The target is a DUF6471 domain-containing protein from Noviherbaspirillum denitrificans, possibly just one domain of it. The binder, a nanobody, starts on a site made of helical surfaces and an adjoining loop.

Target: MDWGGEARRILKTEMQALSWGYRDLSEHLGILGVEMDPPAINRRINRGNFSAAFLLMCLKAMRLRIDVVPEGSAPKRRAEREKPIDALESVIEIWGTKAR

Starting nanobody: QVQLVESGGGLVQAGDSLRLSCAASGLPLNSALLGWFRQAPGREREFVASILWGNGTTYGTDSVKGRFAISRDNAKNTMYLQMNSLKPEDTAVYYCAARDLLGGFPDGVYWGQGTQVTVSS

Folding the sequences together gives this model.
């Protein structure tokens, strides 16, 4: 098993589902406070040996989380997104979530 | 301690331009979200524009898009709001705001004291 290839496939699959390029991921990582330019993200993802922390922060930027379940569990139904992830709305939420 | 100091407000006429400044200190800016808010008399404080300090990416509401531009100067730790084509409805107290996105500082939004902008018709 190419574990790095599997990790890379997870990120690319979810980016494709959002129609995101590396510029989109870079922007939403920035909204989480993580500064990484698109070329750096491209290199790290395609190398495939990135850390679990990097995987988790990229999934969080795409509004996803990992659930750990026993192998052989029934496939989890993929939730349909109600709307595209919007950077401006995310920024406004950061201003308002704890101040209100 | 975090300090945000606004300046550049004043009385202008409709159609004029004005540039606000916000000097920031005591906060690690590279992981900060900075922004401008405004509050007109009798209204709630409203979001105008933000900048992710680390990479310079900017965001603004549709109501000011194309007229207002937010920017920053890393060397001076200063954020700016360039306001063009001002209208009487832009009259408000303008507040600088900051939040540390990584959570290294106390949670919450830091506010400046505000600078008055008055646009006469």
């Amino acid at each position: 098993m190419d574990w790095g290839g599997e990790a890379r496939r997870i990120l690319k699959t979810e980016m494709q589902a959002l129609s995101w390029g590396y510029r989109d991921l870079s922007e939403h990582l920035g909204i989480l406070g993580v500064e990484m330019d698109p070329p750096a993200i491209n290199r790290r993802i395609n190398r495939g040996n990135f850390s679990a922390a990097f995987l988790l922060m990229c999934l969080k930027a795409m509004r996803l989380r990992i659930d750990v379940v026993p192998e052989g569990s029934a496939p989890k139904r993929r939730a349909e997104r109600e709307k595209p992830i919007d950077a401006l709305e995310s920024v406004i939420e950061i201003w308002g979530t704890k101040a209100r | 301690q975090v300090q945000l100091v606004e300046s550049g407000g004043g009385l202008v006429q409709a159609g004029d331009s004005l540039r606000l400044s916000c000097a920031a200190s005591g906060l690690p800016l590279n992981s900060a979200l900075l922004g401008w808010f405004r509050q007109a008399p009798g209204r709630e404080r409203e979001f105008v524009a933000s900048i992710l300090w680390g990479n310079g990416t900017t965001y603004g509401t549709d109501s000011v898009k194309g007229r207002f531009a937010i920017s920053r100067d890393n060397a001076k730790n200063t954020m700016y709001l360039q306001m063009n084509s001002l209208k009487p409805e832009d009259t408000a107290v303008y507040y600088c705001a900051a939040r540390d996105l990584l959570g290294g500082f106390p949670d919450g939004v830091y506010w400046g004291q505000g600078t008055q902008v008055t646009v006469s018709s």

Numbering is sequential along each chain, with no antibody scheme. All structures and changes in binding are predictions, and none is measured. Each trial makes substitutions in the best design so far and is compared with it.

What happens with L to V at position 52 and G to D at position 104? Computed binding goes down. In CDR2, L52 lay against target G30 and I31, while G104 in CDR3 had no lasting partner. The variant cannot be placed reliably, so the cause is unclear.

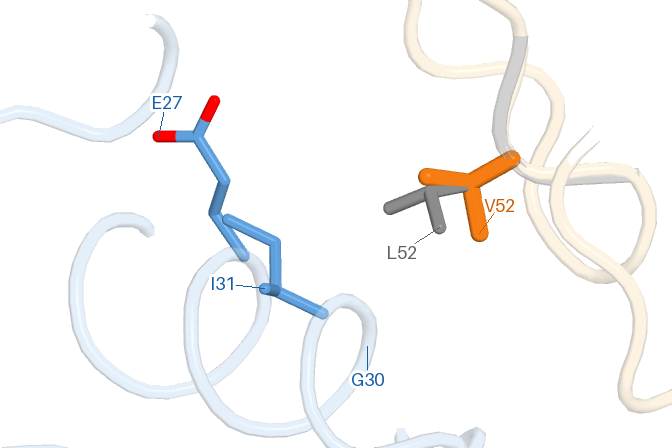
L to V at position 52, overlaid on the earlier pose near target E27, G30 and I31, with the old side chain gray, the new orange and the target blue. Here and below, any dashes link polar atoms that lie close in one sampled model; only those that persist from model to model count as bonds in the text.

How do T to R at position 57 and D to N at position 107 fare? The predicted effect is positive, and both are kept. In CDR2, T57 only grazed target E27, whereas the longer R57 rests against it, plausibly helped by opposite charges. CDR3 position 107 stays out of contact, though losing its charge could matter. Binder Y59, R99 and L101 also gain contact with target I31, W95 and L32, respectively.

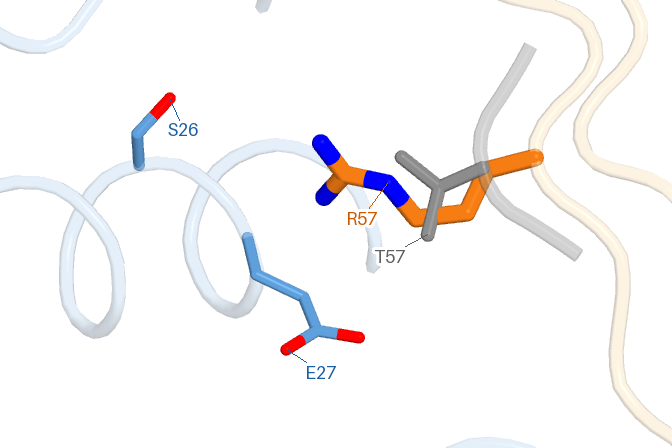
T to R at position 57, with target S26 and E27.

What about L to F at position 52 and R to Y at position 57? The pair scores far below the best design so far, and its pose is uncertain. Aromatic rings may fit poorly where leucine met target G30 and I31 and arginine met E27.

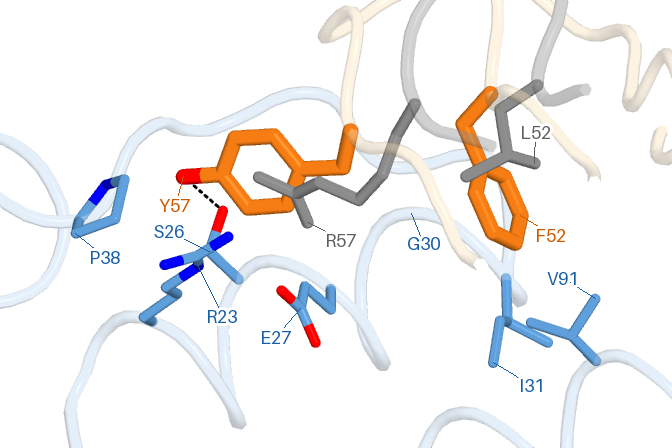
L to F at position 52 and R to Y at position 57, near target E27, G30 and I31.

What follows from L to I at position 34 and N to R at position 55? The calculation disfavors them. CDR1 position 34 still only brushes target W95. In CDR2, N55 hydrogen-bonded to target E35; R55 forms a salt bridge there and a hydrogen bond to the target's S26 backbone. However, binder R57 loses E27 and L101 loses I94, which may outweigh the new bonds.

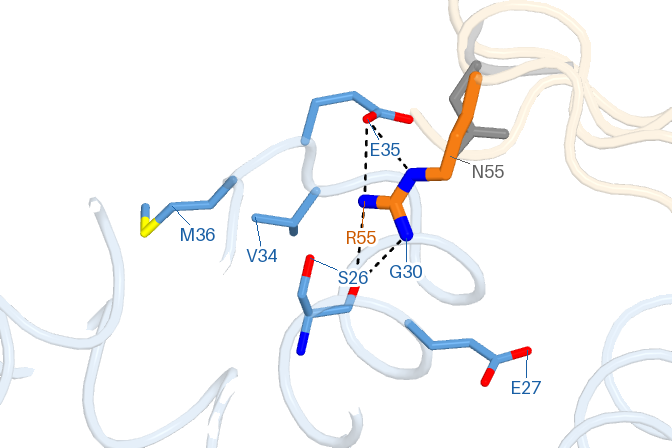
N to R at position 55, with target S26 and E35.

Consider S to P at position 50 and R to S at position 57: which way does binding move? Computed binding goes down sharply, with no dependable pose. Proline cannot make the hydrogen bond from CDR2's S50 to target W95, and serine lacks arginine's reach toward E27. Either loss could matter.

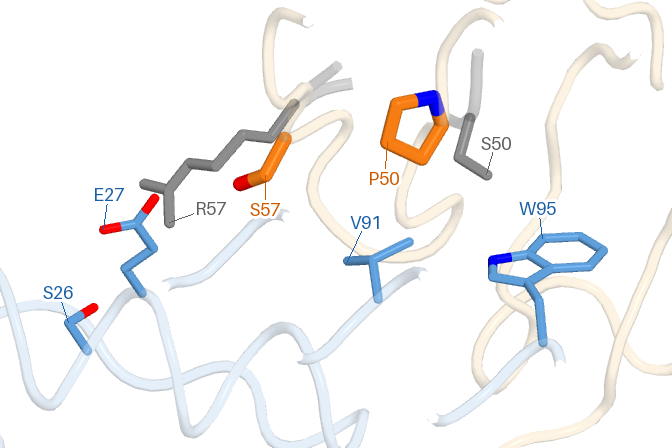
S to P at position 50 and R to S at position 57, near target W95 and E27.

What comes of L to N at position 52 and L to F at position 101? The predicted effect is strongly negative, and placement is unreliable. Polar asparagine may suit target I31 poorly, and phenylalanine may crowd the spot where CDR3's L101 met target L32, G33 and I94.

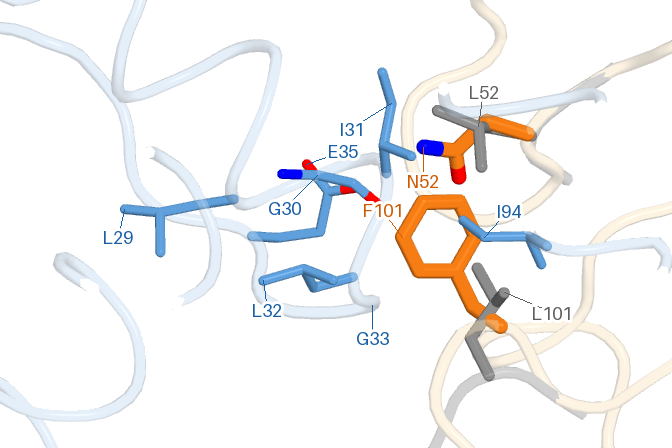
L to N at position 52 and L to F at position 101, overlaid on the earlier pose near target I31, L32 and I94.

How does the design take L to I at position 33 and Y to L at position 59? They are computed to be very unfavorable, leaving the pose in doubt. CDR1's L33 touched target V91, I94 and W95. CDR2's Y59 covered target I31, A87, L88 and V91 and hydrogen-bonded to E27. Leucine lacks both ring and hydroxyl, though the reshaped side chain at 33 may also contribute.

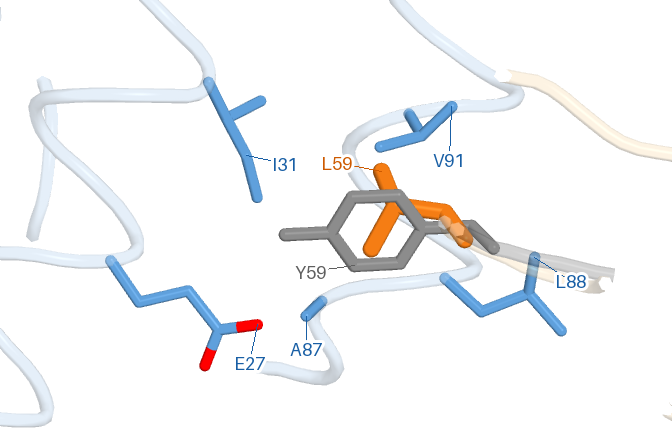
Y to L at position 59, overlaid on the earlier pose near target E27, I31 and V91.

What do N to D at position 55 and A to G at position 98 do? Computed binding goes down. D55 loses asparagine's hydrogen bond to target E35 and hardly reaches it, consistent with like charges repelling. CDR3 position 98 remains marginal to target W95, while binder Y59 loses I31 and L101 loses L32.

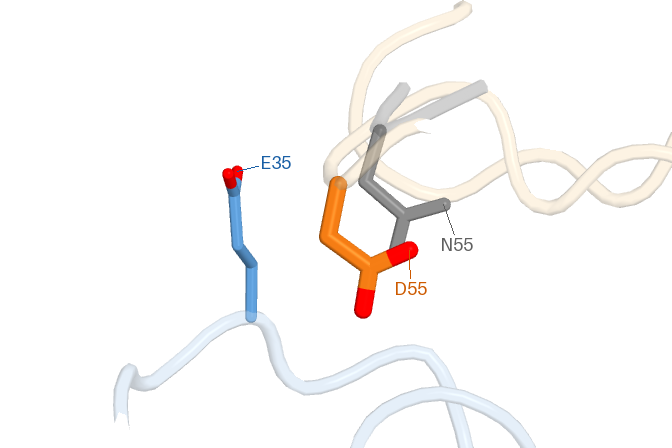
N to D at position 55, with target E35.

And L to V at position 33 with N to D at position 55? The calculation strongly disfavors the pair and finds no trustworthy pose. Shorter valine may fall short of target V91, I94 and W95, adding to the likely repulsion from E35.

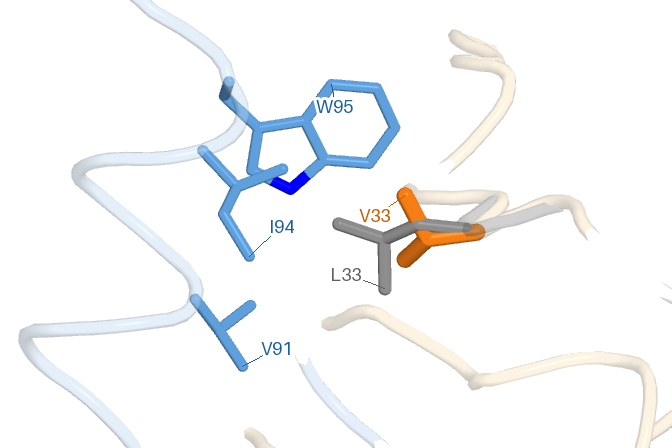
L to V at position 33, overlaid on the earlier pose near target V91, I94 and W95.

Where do L to V at position 52 and G to E at position 54 lead? Computed binding goes up, and both carry forward. V52 keeps target I31 but releases G30, while CDR2 position 54, previously unengaged, now meets target G33. Binder N55 gains G33 and a hydrogen bond to G30's backbone, and R57 moves onto G30. Binder L33 loses V91, R57 leaves E27, and Y59 loses its bond to E27. Since V52 also appeared in a disfavored pair, its value seems to depend on context.

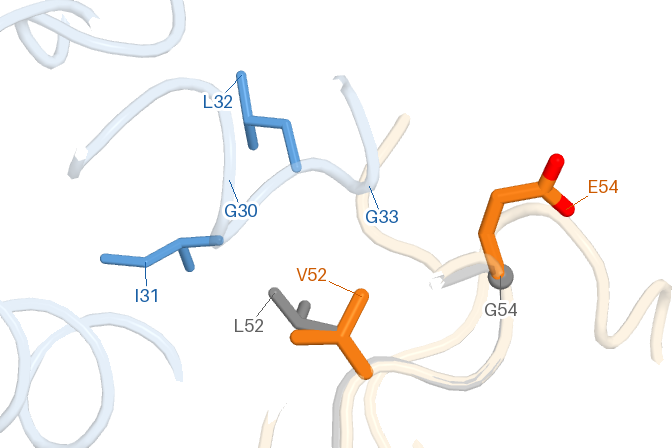
L to V at position 52 and G to E at position 54, with the old binder overlaid on the new pose near target G30, I31 and G33.

What results from G to T at position 35 and L to I at position 102? The predicted effect is negative. CDR1's G35 scarcely reached target W95; threonine touches and hydrogen-bonds to it. Yet binder F47 and S50 lose their hold on W95, suggesting that threonine displaces existing partners. Binder Y59 gains L88, L101 loses I94, and CDR3 position 102 loses its faint contact with target K60.

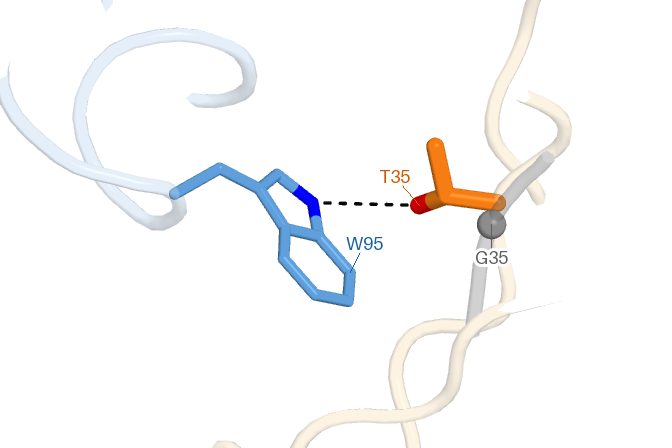
G to T at position 35, with target W95.

How about L to M at position 34 and G to D at position 104? This pair scores above the best design so far and replaces it. M34, like leucine, only skims target W95. Where glycine had no partner, D104 forms a salt bridge with target R65, and binder G103's backbone hydrogen-bonds to K60, although L101 loses I94. Charge pairing is a plausible reason, but D104 was not tested alone and also appeared in a disfavored pair.

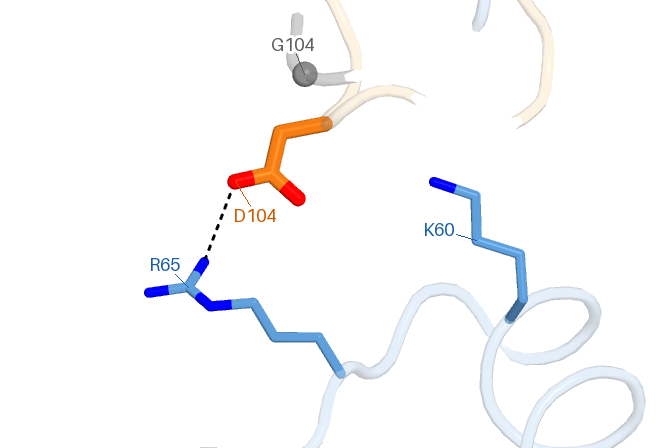
G to D at position 104, with target K60 and R65.

What is the effect of R to K at position 99 and V to P at position 109? They are computed to be unfavorable. Both CDR3 positions still touch target W95, but lysine keeps I94 without arginine's hydrogen bond to its backbone. Binder L101 gains a backbone bond to K60, while D104 loses R65 and F105 loses K60 and R63, suggesting a shifted loop.

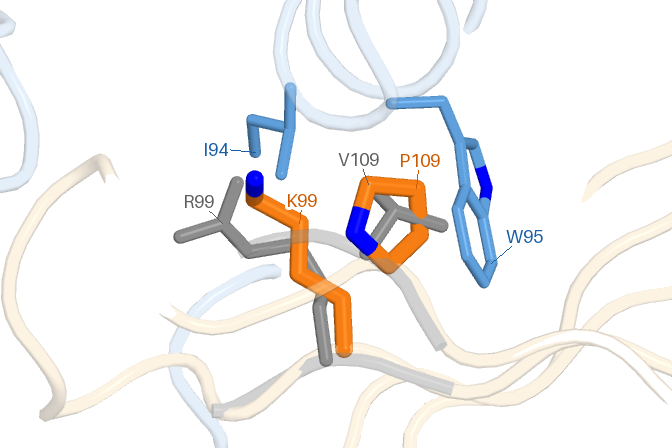
R to K at position 99 and V to P at position 109, with target I94 and W95.

What happens with N to D at position 55 and L to I at position 101? Computed binding falls steeply. The nanobody adopts another pose: D55 loses asparagine's contacts with target G30, G33 and E35, and position 101 trades target L32 for K12, T13 and Q16. Repulsion from E35 may again contribute.

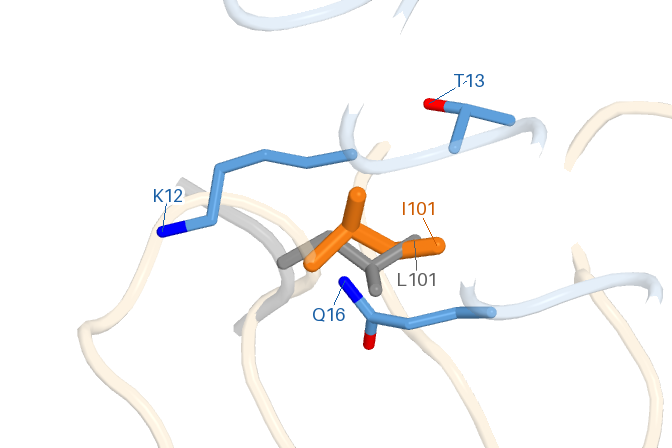
L to I at position 101, with the old binder overlaid on the new pose near target K12, T13 and Q16.

How do Y to W at position 59 and A to T at position 98 compare? They score below the best design so far. Tryptophan keeps target I31, A87 and V91 and adds L88, position 98 stays peripheral to W95, and binder F105 loses K60. These contacts do not clearly explain the decline.

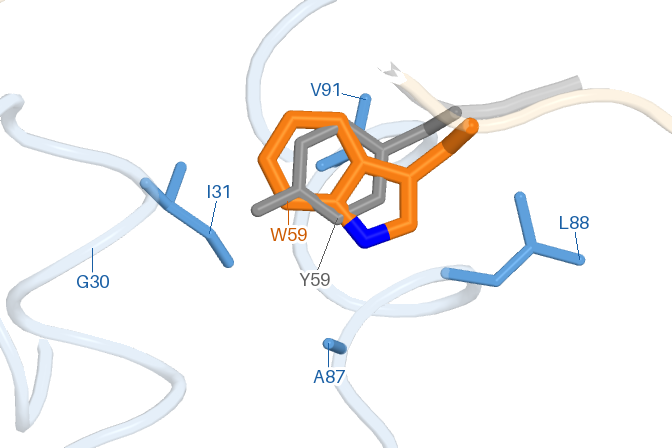
Y to W at position 59, with target I31, A87, L88 and V91.

What about S to D at position 31 and F to P at position 105? The predicted effect is strongly negative. CDR1 position 31 has no steady partner either way. F105 lay against target K60, R63 and I94; proline loses them, and the bonds from binder G103 to K60 and D104 to R65 disappear. The ring probably anchors this stretch of CDR3.

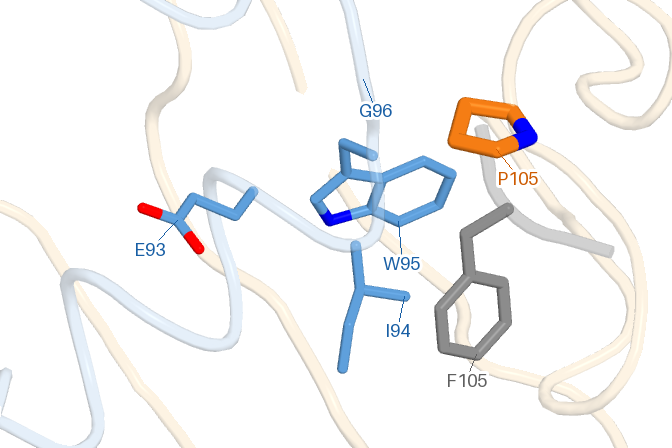
F to P at position 105, with the old binder overlaid on the new pose near target I94 and W95.

What do R to L at position 57 and V to Y at position 109 bring? They are heavily disfavored by the calculation, with no reliable pose. R57 had been touching target G30 and forming a salt bridge with E35, which leucine cannot make. Tyrosine may also be too bulky where V109 met target W95.

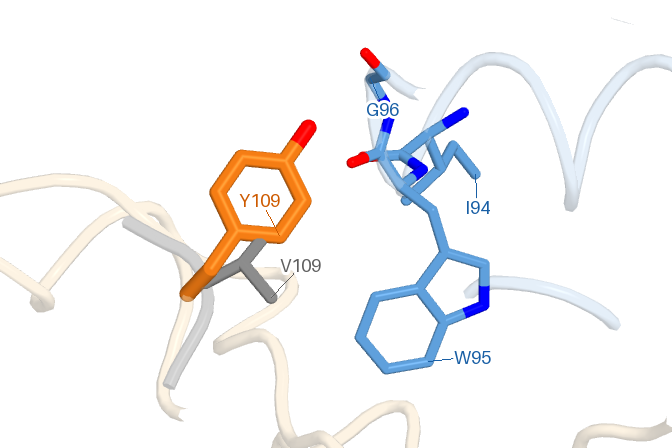
V to Y at position 109, overlaid on the earlier pose near target I94, W95 and G96.

The best design overall carries M34, V52, E54, R57, D104 and N107. Its computed binding is far above the starting nanobody's, and its predicted interface is moderately confident.

Final nanobody: QVQLVESGGGLVQAGDSLRLSCAASGLPLNSALMGWFRQAPGREREFVASIVWENGRTYGTDSVKGRFAISRDNAKNTMYLQMNSLKPEDTAVYYCAARDLLGDFPNGVYWGQGTQVTVSS

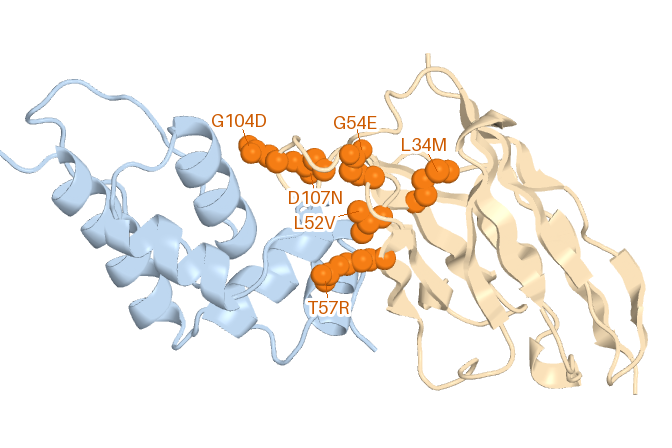
The final complex, with the target pale blue, the binder pale orange and side chains that differ from the start as orange spheres.

The predictions favor a largely nonpolar cradle around target W95, built from binder L33, F37, F47, A97 and V109, with S50 supplying a hydrogen bond and R99 bonding to the neighboring I94 backbone. Binder V52, Y59 and L101 cover the hydrophobic surface around target I31, L32 and V91.

At the edges, they favor complementary chemistry: binder N55 and R57 toward acidic E35, acidic D104 toward R65, and the F105 ring against K60, R63 and I94. They disfavor variants with aspartate at 55, no arginine at 57, proline at 50, 105 or 109, or added bulk at 35 or 109 beside W95. Because substitutions came in pairs, these preferences are inferences about individual positions.